# Side-chain requirements of a minibinder against a peroxiredoxin

The surface covered by this binder combines exposed leucine and proline side chains with charged groups on nearby helices and loops. It belongs to a thioredoxin-dependent peroxiredoxin from Micromonosporaceae, which a 64-residue minibinder engages mainly through its first two helices. All structures and effects on binding described here come from computation rather than experiment.

Target sequence: MTTTVRRRTDDQQFRLQLESNAIWNRMVTPGDRLPDMPLLEVDLGPIHLNRLRDTGPVVLLFFRHASSPECDAALHTYRDALVPALTPLDAHLVAVSPQEPGRLEAVKRRHELDFFVTADPRHTLIDAFNIGFRSPDAQPILGTGRSVLPFAATVVADRTGVIRFAEINADWSTPTAPHRIIEALRPPLTTR

Starting binder: MNEKLRDWADILYIIVKNDDGDPDDTYREMMEILEHFFKGDREIKDRFGDARELYRELMERISQ

Predicted complex (target, then binder):
């Protein structure tokens, strides 16, 4: 794996995350903070995670690219079952991929997705959650200069930016069931 | 318009800050992104002549 040289101030935040993961072998877990950063939505352009969470919880779905039948099937399940269940909860569904925006736009159109489909610029969010791995062979499908893929992950953040749920799988053979995502959006223990 | 340009500058800022030592690839990535979104945004097209002019404006905002 190639280590990227980073600038001092912003690198300090990013480096602390990387060092924590390397020392403790830790991926994103409940209690962590959702980074305040933009993603590139294929229709809207930049959308900021802090502005999204101000209006409702944020459900992040990390996918590699839509070239596999398993990934396509999962996206359809989320469109058909998860989106209708999230709407009354004012929760945002945000698919996140390291793939270039043009190819992601094609994915969104081909599958008629009605939720946010976003590119993660320079795999920044993937790295912050420590759910990425290097795959040089992926560059042709991801786009120029892109060699990092995410594990199949579902991460739920509440309106305050606290992660309430994180499930990370090696691939999309067992995608997170929609009902587990809905359960993660339930109010804290003071409400049953 | 100014809030929209600020949001775009934030995207480019992330890309520049996470440059892994290949500034030509970083520039190509930024232009690829801007050209893709430029053609789908009437307001941006009306204000800027091409994606390179948009790029120049955004880089000015980043360097503040």
């Amino acid at each position: 794996m190639t280590t990227t040289v980073r600038r001092r101030t912003d690198d300090q935040q990013f480096r602390l995350q990387l060092e924590s993961n390397a020392i403790w072998n830790r991926m994103v877990t409940p209690g962590d903070r959702l980074p305040d950063m933009p993603l590139l939505e294929v229709d809207l352009g930049p959308i900021h995670l802090n502005r999204l969470r101000d209006t409702g919880p944020v459900v992040l779905l990390f996918f590699r690219h839509a070239s596999s039948p398993e990934c396509d099937a999962a996206l359809h399940t989320y469109r058909d079952a998860l989106v209708p269940a999230l709407t009354p909860l004012d929760a945002h569904l945000v698919a996140v991929s390291p793939q270039e925006p043009g190819r992601l736009e094609a994915v969104k159109r081909r599958h008629e997705l009605d939720f946010f489909v976003t590119a993660d610029p320079r795999h920044t969010l993937i790295d912050a959650f420590n759910i990425g791995f290097r795959s040089p062979d992926a560059q042709p499908i991801l786009g120029t200069g892109r060699s990092v893929l995410p594990f199949a992950a579902t991460v739920v953040a509440d309106r305050t930016g606290v992660i309430r749920f994180a499930e990370i799988n090696a691939d999309w053979s067992t995608p997170t069931a929609p009902h587990r995502i809905i359960e993660a959006l339930r109010p804290p223990l003071t409400t049953r | 318009m100014n809030e929209k340009l600020r949001d775009w500058a934030d995207i480019l800022y992330i890309i520049v800050k996470n440059d892994d030592g290949d500034p030509d690839d970083t520039y190509r990535e930024m232009m690829e992104i801007l050209e893709h979104f430029f053609k789908g945004d009437r307001e941006i097209k009306d204000r800027f002549g091409d994606a390179r002019e948009l790029y120049r404006e955004l880089m000015e905002r980043i360097s503040q």

Each mutant is made from, and compared with, the incumbent, the best design so far. Residues belong to the binder unless assigned to the target.

## 1. W8→Y, H36→S, F37→Y

W8 rests on target L40 and P46, H36 hydrogen-bonds to target E105, and F37 covers target L40–V42, G45 and P101. Together, the mutations are predicted to destabilize the complex greatly. Y8 retains only target P46, S36 has no lasting partner, and Y37 merely grazes the surface, suggesting a loss of nonpolar burial.

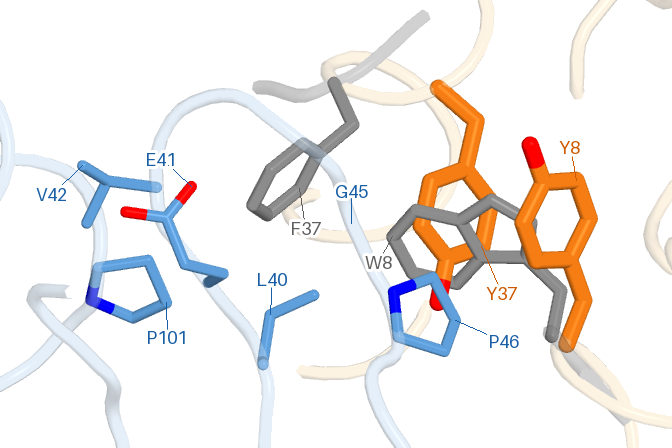
F37→Y and W8→Y near target L40, V42 and P46, with old side chains gray, new ones orange and target residues blue. Dashes in these pictures mark polar contacts in a single prediction; only those that persist from model to model count as bonds in the text.

## 2. I11→M, I15→K

I11 sits against target P38, L40 and P46, and I15 against target P121 and R122. Predicted affinity is much lower. Although M11 additionally reaches target L39 and P121, K15 touches only target R122, which loses its salt bridge to E29. Methionine's flexibility or a positive charge beside the arginine could be responsible.

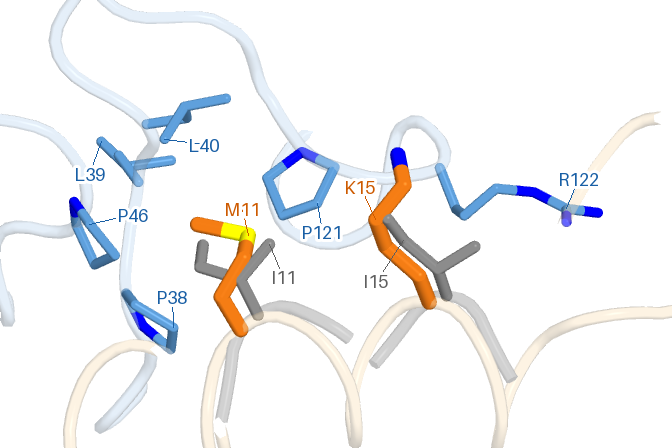
I11→M and I15→K with target P38, L40, P121 and R122.

## 3. N18→R, G40→K

N18 lies against target R122 with a backbone hydrogen bond, while G40 makes no sustained contact. This mutant is a better predicted binder and becomes the incumbent. R18 adds a hydrogen bond to target T124 and a salt bridge to target D127, and K40 pairs with target D43 and E105. Both long, basic side chains plausibly exploit acidic groups, though their contributions cannot be separated.

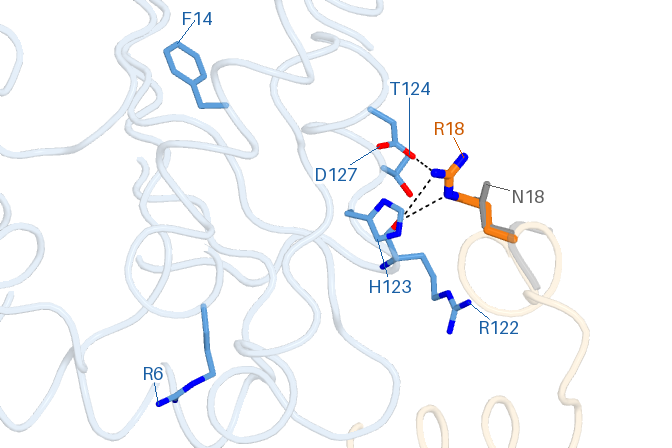
N18→R beside target R122, T124 and D127.

## 4. D10→Y, I15→L, E29→A

D10 hydrogen-bonds to target H48, I15 touches target R122, and E29 forms salt bridges with target R122 and R146. The combination is predicted to be harmful. Y10 contacts target P38 instead, L15 meets target P121 and R122, and A29 hardly reaches the surface. The lost polar interactions probably outweigh the added nonpolar contact.

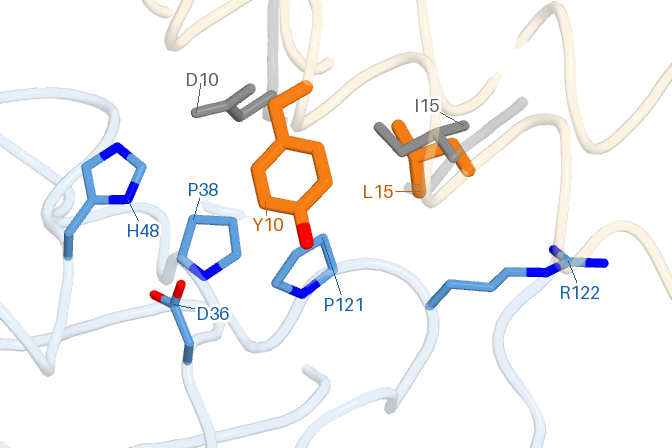
D10→Y and I15→L with target P38, H48, P121 and R122.

## 5. I14→S, I15→Q

I14 leans on target P38 and P121, next to I15 on target R122. A much poorer predicted binder results. S14 only brushes target P38, while Q15 hydrogen-bonds to the target at T124 and the P121 backbone. Such bonds replace bonds to water and may not repay the lost hydrophobic contact.

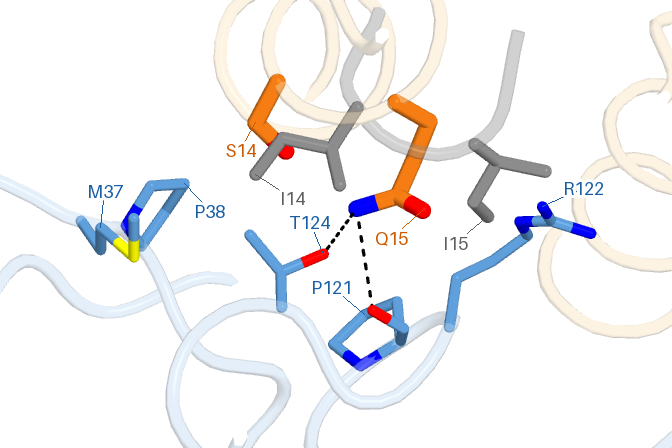
I14→S and I15→Q near target P38, P121 and T124.

## 6. W8→V, I11→Q, I33→R

All three original side chains converge on target L40, and W8 and I11 also touch target P46. Predicted affinity falls sharply. The mutant cannot be placed reliably on the target, so no contacts explain the result. Smaller, polar or charged replacements would plausibly disrupt this hydrophobic cluster.

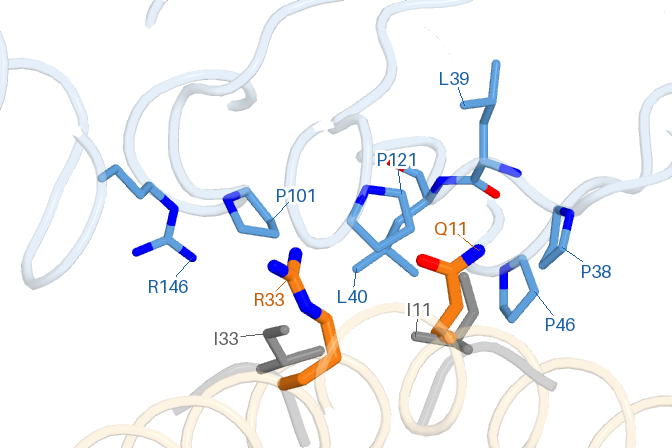
I11→Q and I33→R, superimposed on the incumbent's pose, near target P38, L40, P46 and P101.

## 7. E3→T, D20→Y, R28→G

E3 and D20 form salt bridges with target R51 and R122, respectively, and R28 skims target T144. These mutations are predicted to destabilize the complex. T3 and G28 lack steady partners, and Y20 only grazes target R122 and H123. The missing charge pairs are a likely cause, although glycine may also weaken the second helix.

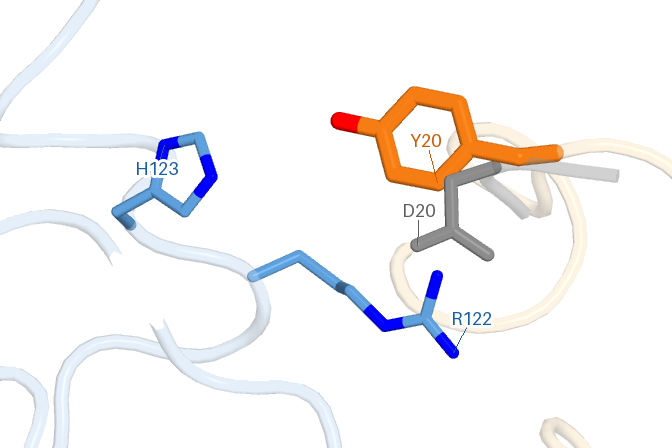
D20→Y beside target R122 and H123.

## 8. D7→T, K40→M

D7 touches target P46 and H48 and pairs with target R51, while K40 bridges target D43 and E105. The pair of mutations is predicted to be very harmful. T7 still meets target P46 and H48, and M40 rests on target D43, but the salt bridges at both positions disappear. Contact without complementary charge appears insufficient at one or both sites.

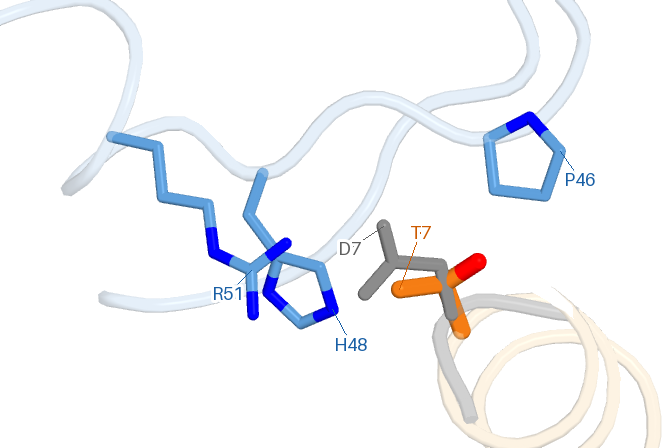
D7→T with target P46, H48 and R51.

## 9. D25→E, H36→F, F37→Y

D25 has no regular partner, H36 hydrogen-bonds to target E105, and F37 lies across target L40–V42, G45 and P101. The mutations are predicted to stabilize the complex, and all three pass into the new incumbent. E25 reaches target G145, F36 covers target P101, G102 and E105, and Y37 keeps the ring's contacts while hydrogen-bonding to the backbone of target E41.

Any of these gains could contribute. F37→Y also occurs in mutant 1, where it scarcely engages, so tyrosine may need bulky support at position 8 or 36 to seat properly.

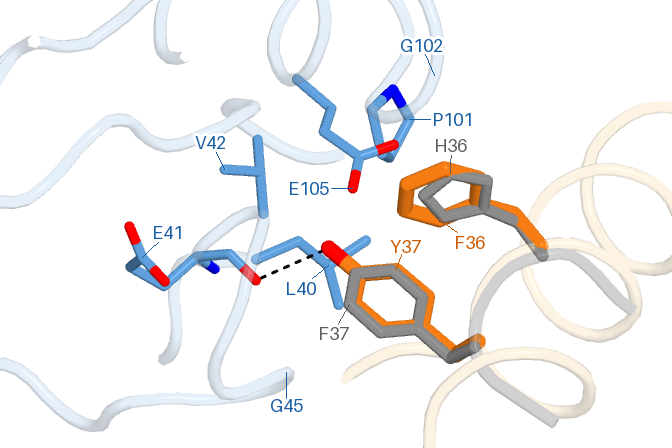
F37→Y and H36→F with target L40, E41, P101 and E105.

## 10. R18→N, F36→Y, K40→G

R18 engages target R122, T124 and D127, F36 covers target P101, G102 and E105, and K40 pairs with target D43 and E105. Predicted affinity is lower. Y36 adds hydrogen bonds to the target at E105 and the V42 backbone, but N18 touches only target R122 and G40 disengages. The lost salt bridges probably dominate, leaving the effect of Y36 unresolved.

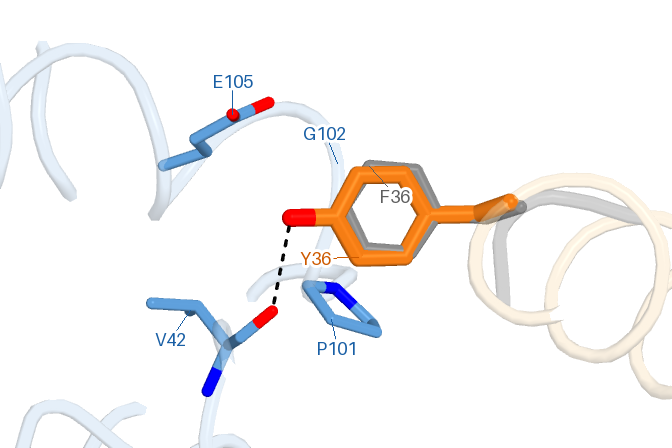
F36→Y among target V42, P101, G102 and E105.

## 11. D7→G, D10→S, I11→M

D7 pairs with target R51, D10 bonds to target H48, and I11 fits against target P38, L40 and P46. This is a far poorer predicted binder. G7 and S10 make only marginal contact, while M11 exchanges target P46 for target L39 and P121. Lost polar interactions and a helical glycine may both matter. As in mutant 2, methionine's own effect is not isolated.

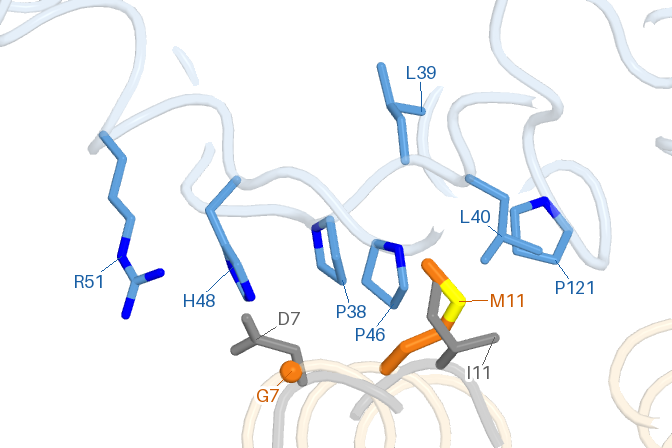
I11→M and D7→G near target L40, P46, H48 and R51.

## 12. I15→W, I33→W, K40→W

I15 touches target R122, I33 touches target L40, and K40 bridges target D43 and E105. The tryptophans are predicted to destabilize the complex severely. W33 extends to target P101, L104, A119 and P121, but the binder shifts, R18 loses its backbone hydrogen bonds with target R122, and W40 cannot form salt bridges. The added bulk may displace interactions that already fit.

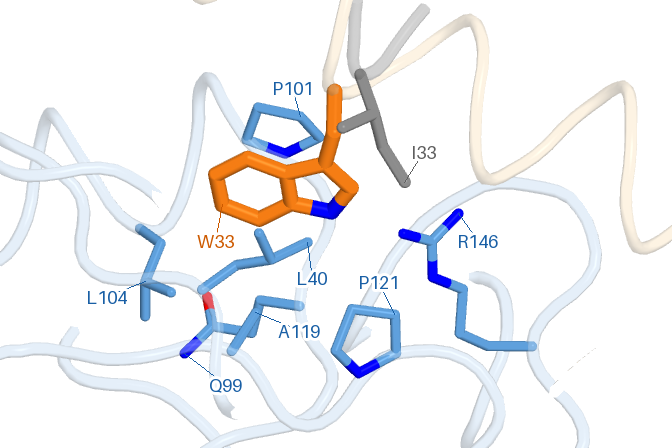
I33→W with target L40, P101, L104, A119 and P121.

## 13. W8→M, D20→E

W8 spans target L40 and P46, and D20 pairs with target R122. The changes are predicted to be harmful. M8 keeps only target P46, E20 switches to target R134, and Y37 loses contact with target E41 and V42. As with Y8 earlier, a smaller side chain may leave target L40 less well covered.

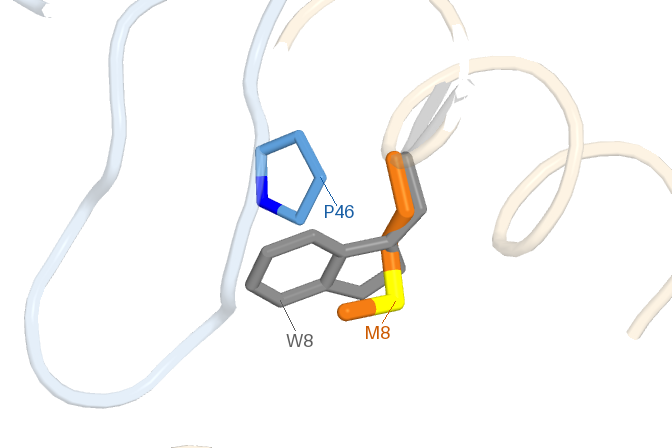
W8→M beside target P46, with the incumbent superimposed on the mutant's pose.

## 14. E29→D, Y37→T

E29 bridges target R122 and R146, while Y37 covers the target strand around E41. Predicted affinity drops steeply. D29 keeps only the bridge to target R146, and T37 makes no persistent contact. Both replacements seem too short to do their predecessors' work.

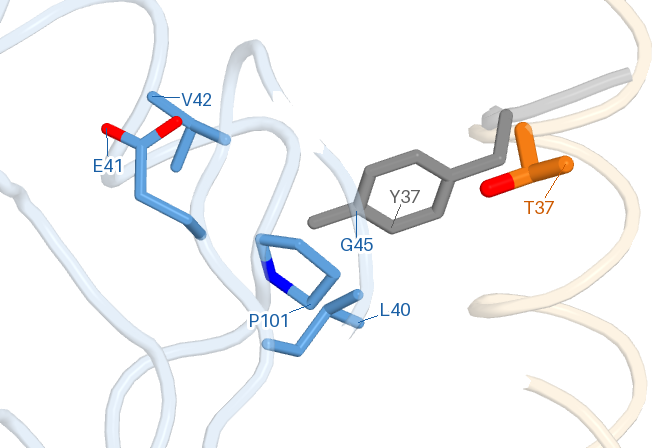
Y37→T with target L40, E41, V42, G45 and P101.

## 15. R18→N, K40→G, L54→V

R18 pairs with target D127 and K40 with target D43 and E105, whereas L54, in the fourth helix, has no stable target contact. The mutant is a poorer predicted binder. N18 still meets target R122 and T124, but the salt bridges at positions 18 and 40 vanish, and V54 remains off the interface. This agrees with mutants 3 and 10 in suggesting that the basic pair is useful, although V54 could also affect the fold.

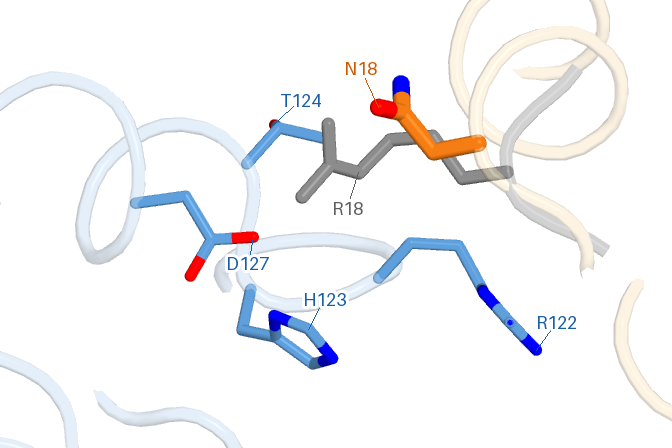
R18→N beside target R122, T124 and D127.

## What the target favors

The best design is mutant 9, carrying N18→R, D25→E, H36→F, F37→Y and G40→K. It is a much better predicted binder than the start, with a confidently modelled interface.

Final binder: MNEKLRDWADILYIIVKRDDGDPDETYREMMEILEFYFKKDREIKDRFGDARELYRELMERISQ

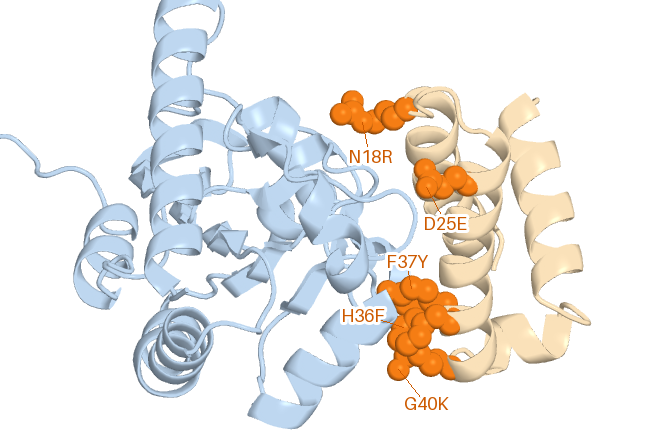
The final complex, with the target pale blue, the binder pale orange and side chains that differ from the start as orange spheres.

The predictions favor a hydrophobic center, with W8, I11, I14 and I33 covering target P38, L40, P46 and P121, and I15 against target R122. Beside it they favor aromatic rings at positions 36 and 37, where a well-seated tyrosine can also bond to the target backbone.

Around this center, the preferred charges complement the target: acids at positions 3 and 7 for target R51, at 20 and 29 for target R122, and bases at 18 for target D127 and at 40 for target D43 and E105. E29 is long enough to bridge target R122 and R146 together, and D10 supplies a hydrogen bond to target H48.

Because the mutations come in groups, these individual preferences remain inferences. Overall, the predictions disfavor shrinking the central side chains or making them polar, neutralizing the surrounding charges, and crowding the interface with several added tryptophans.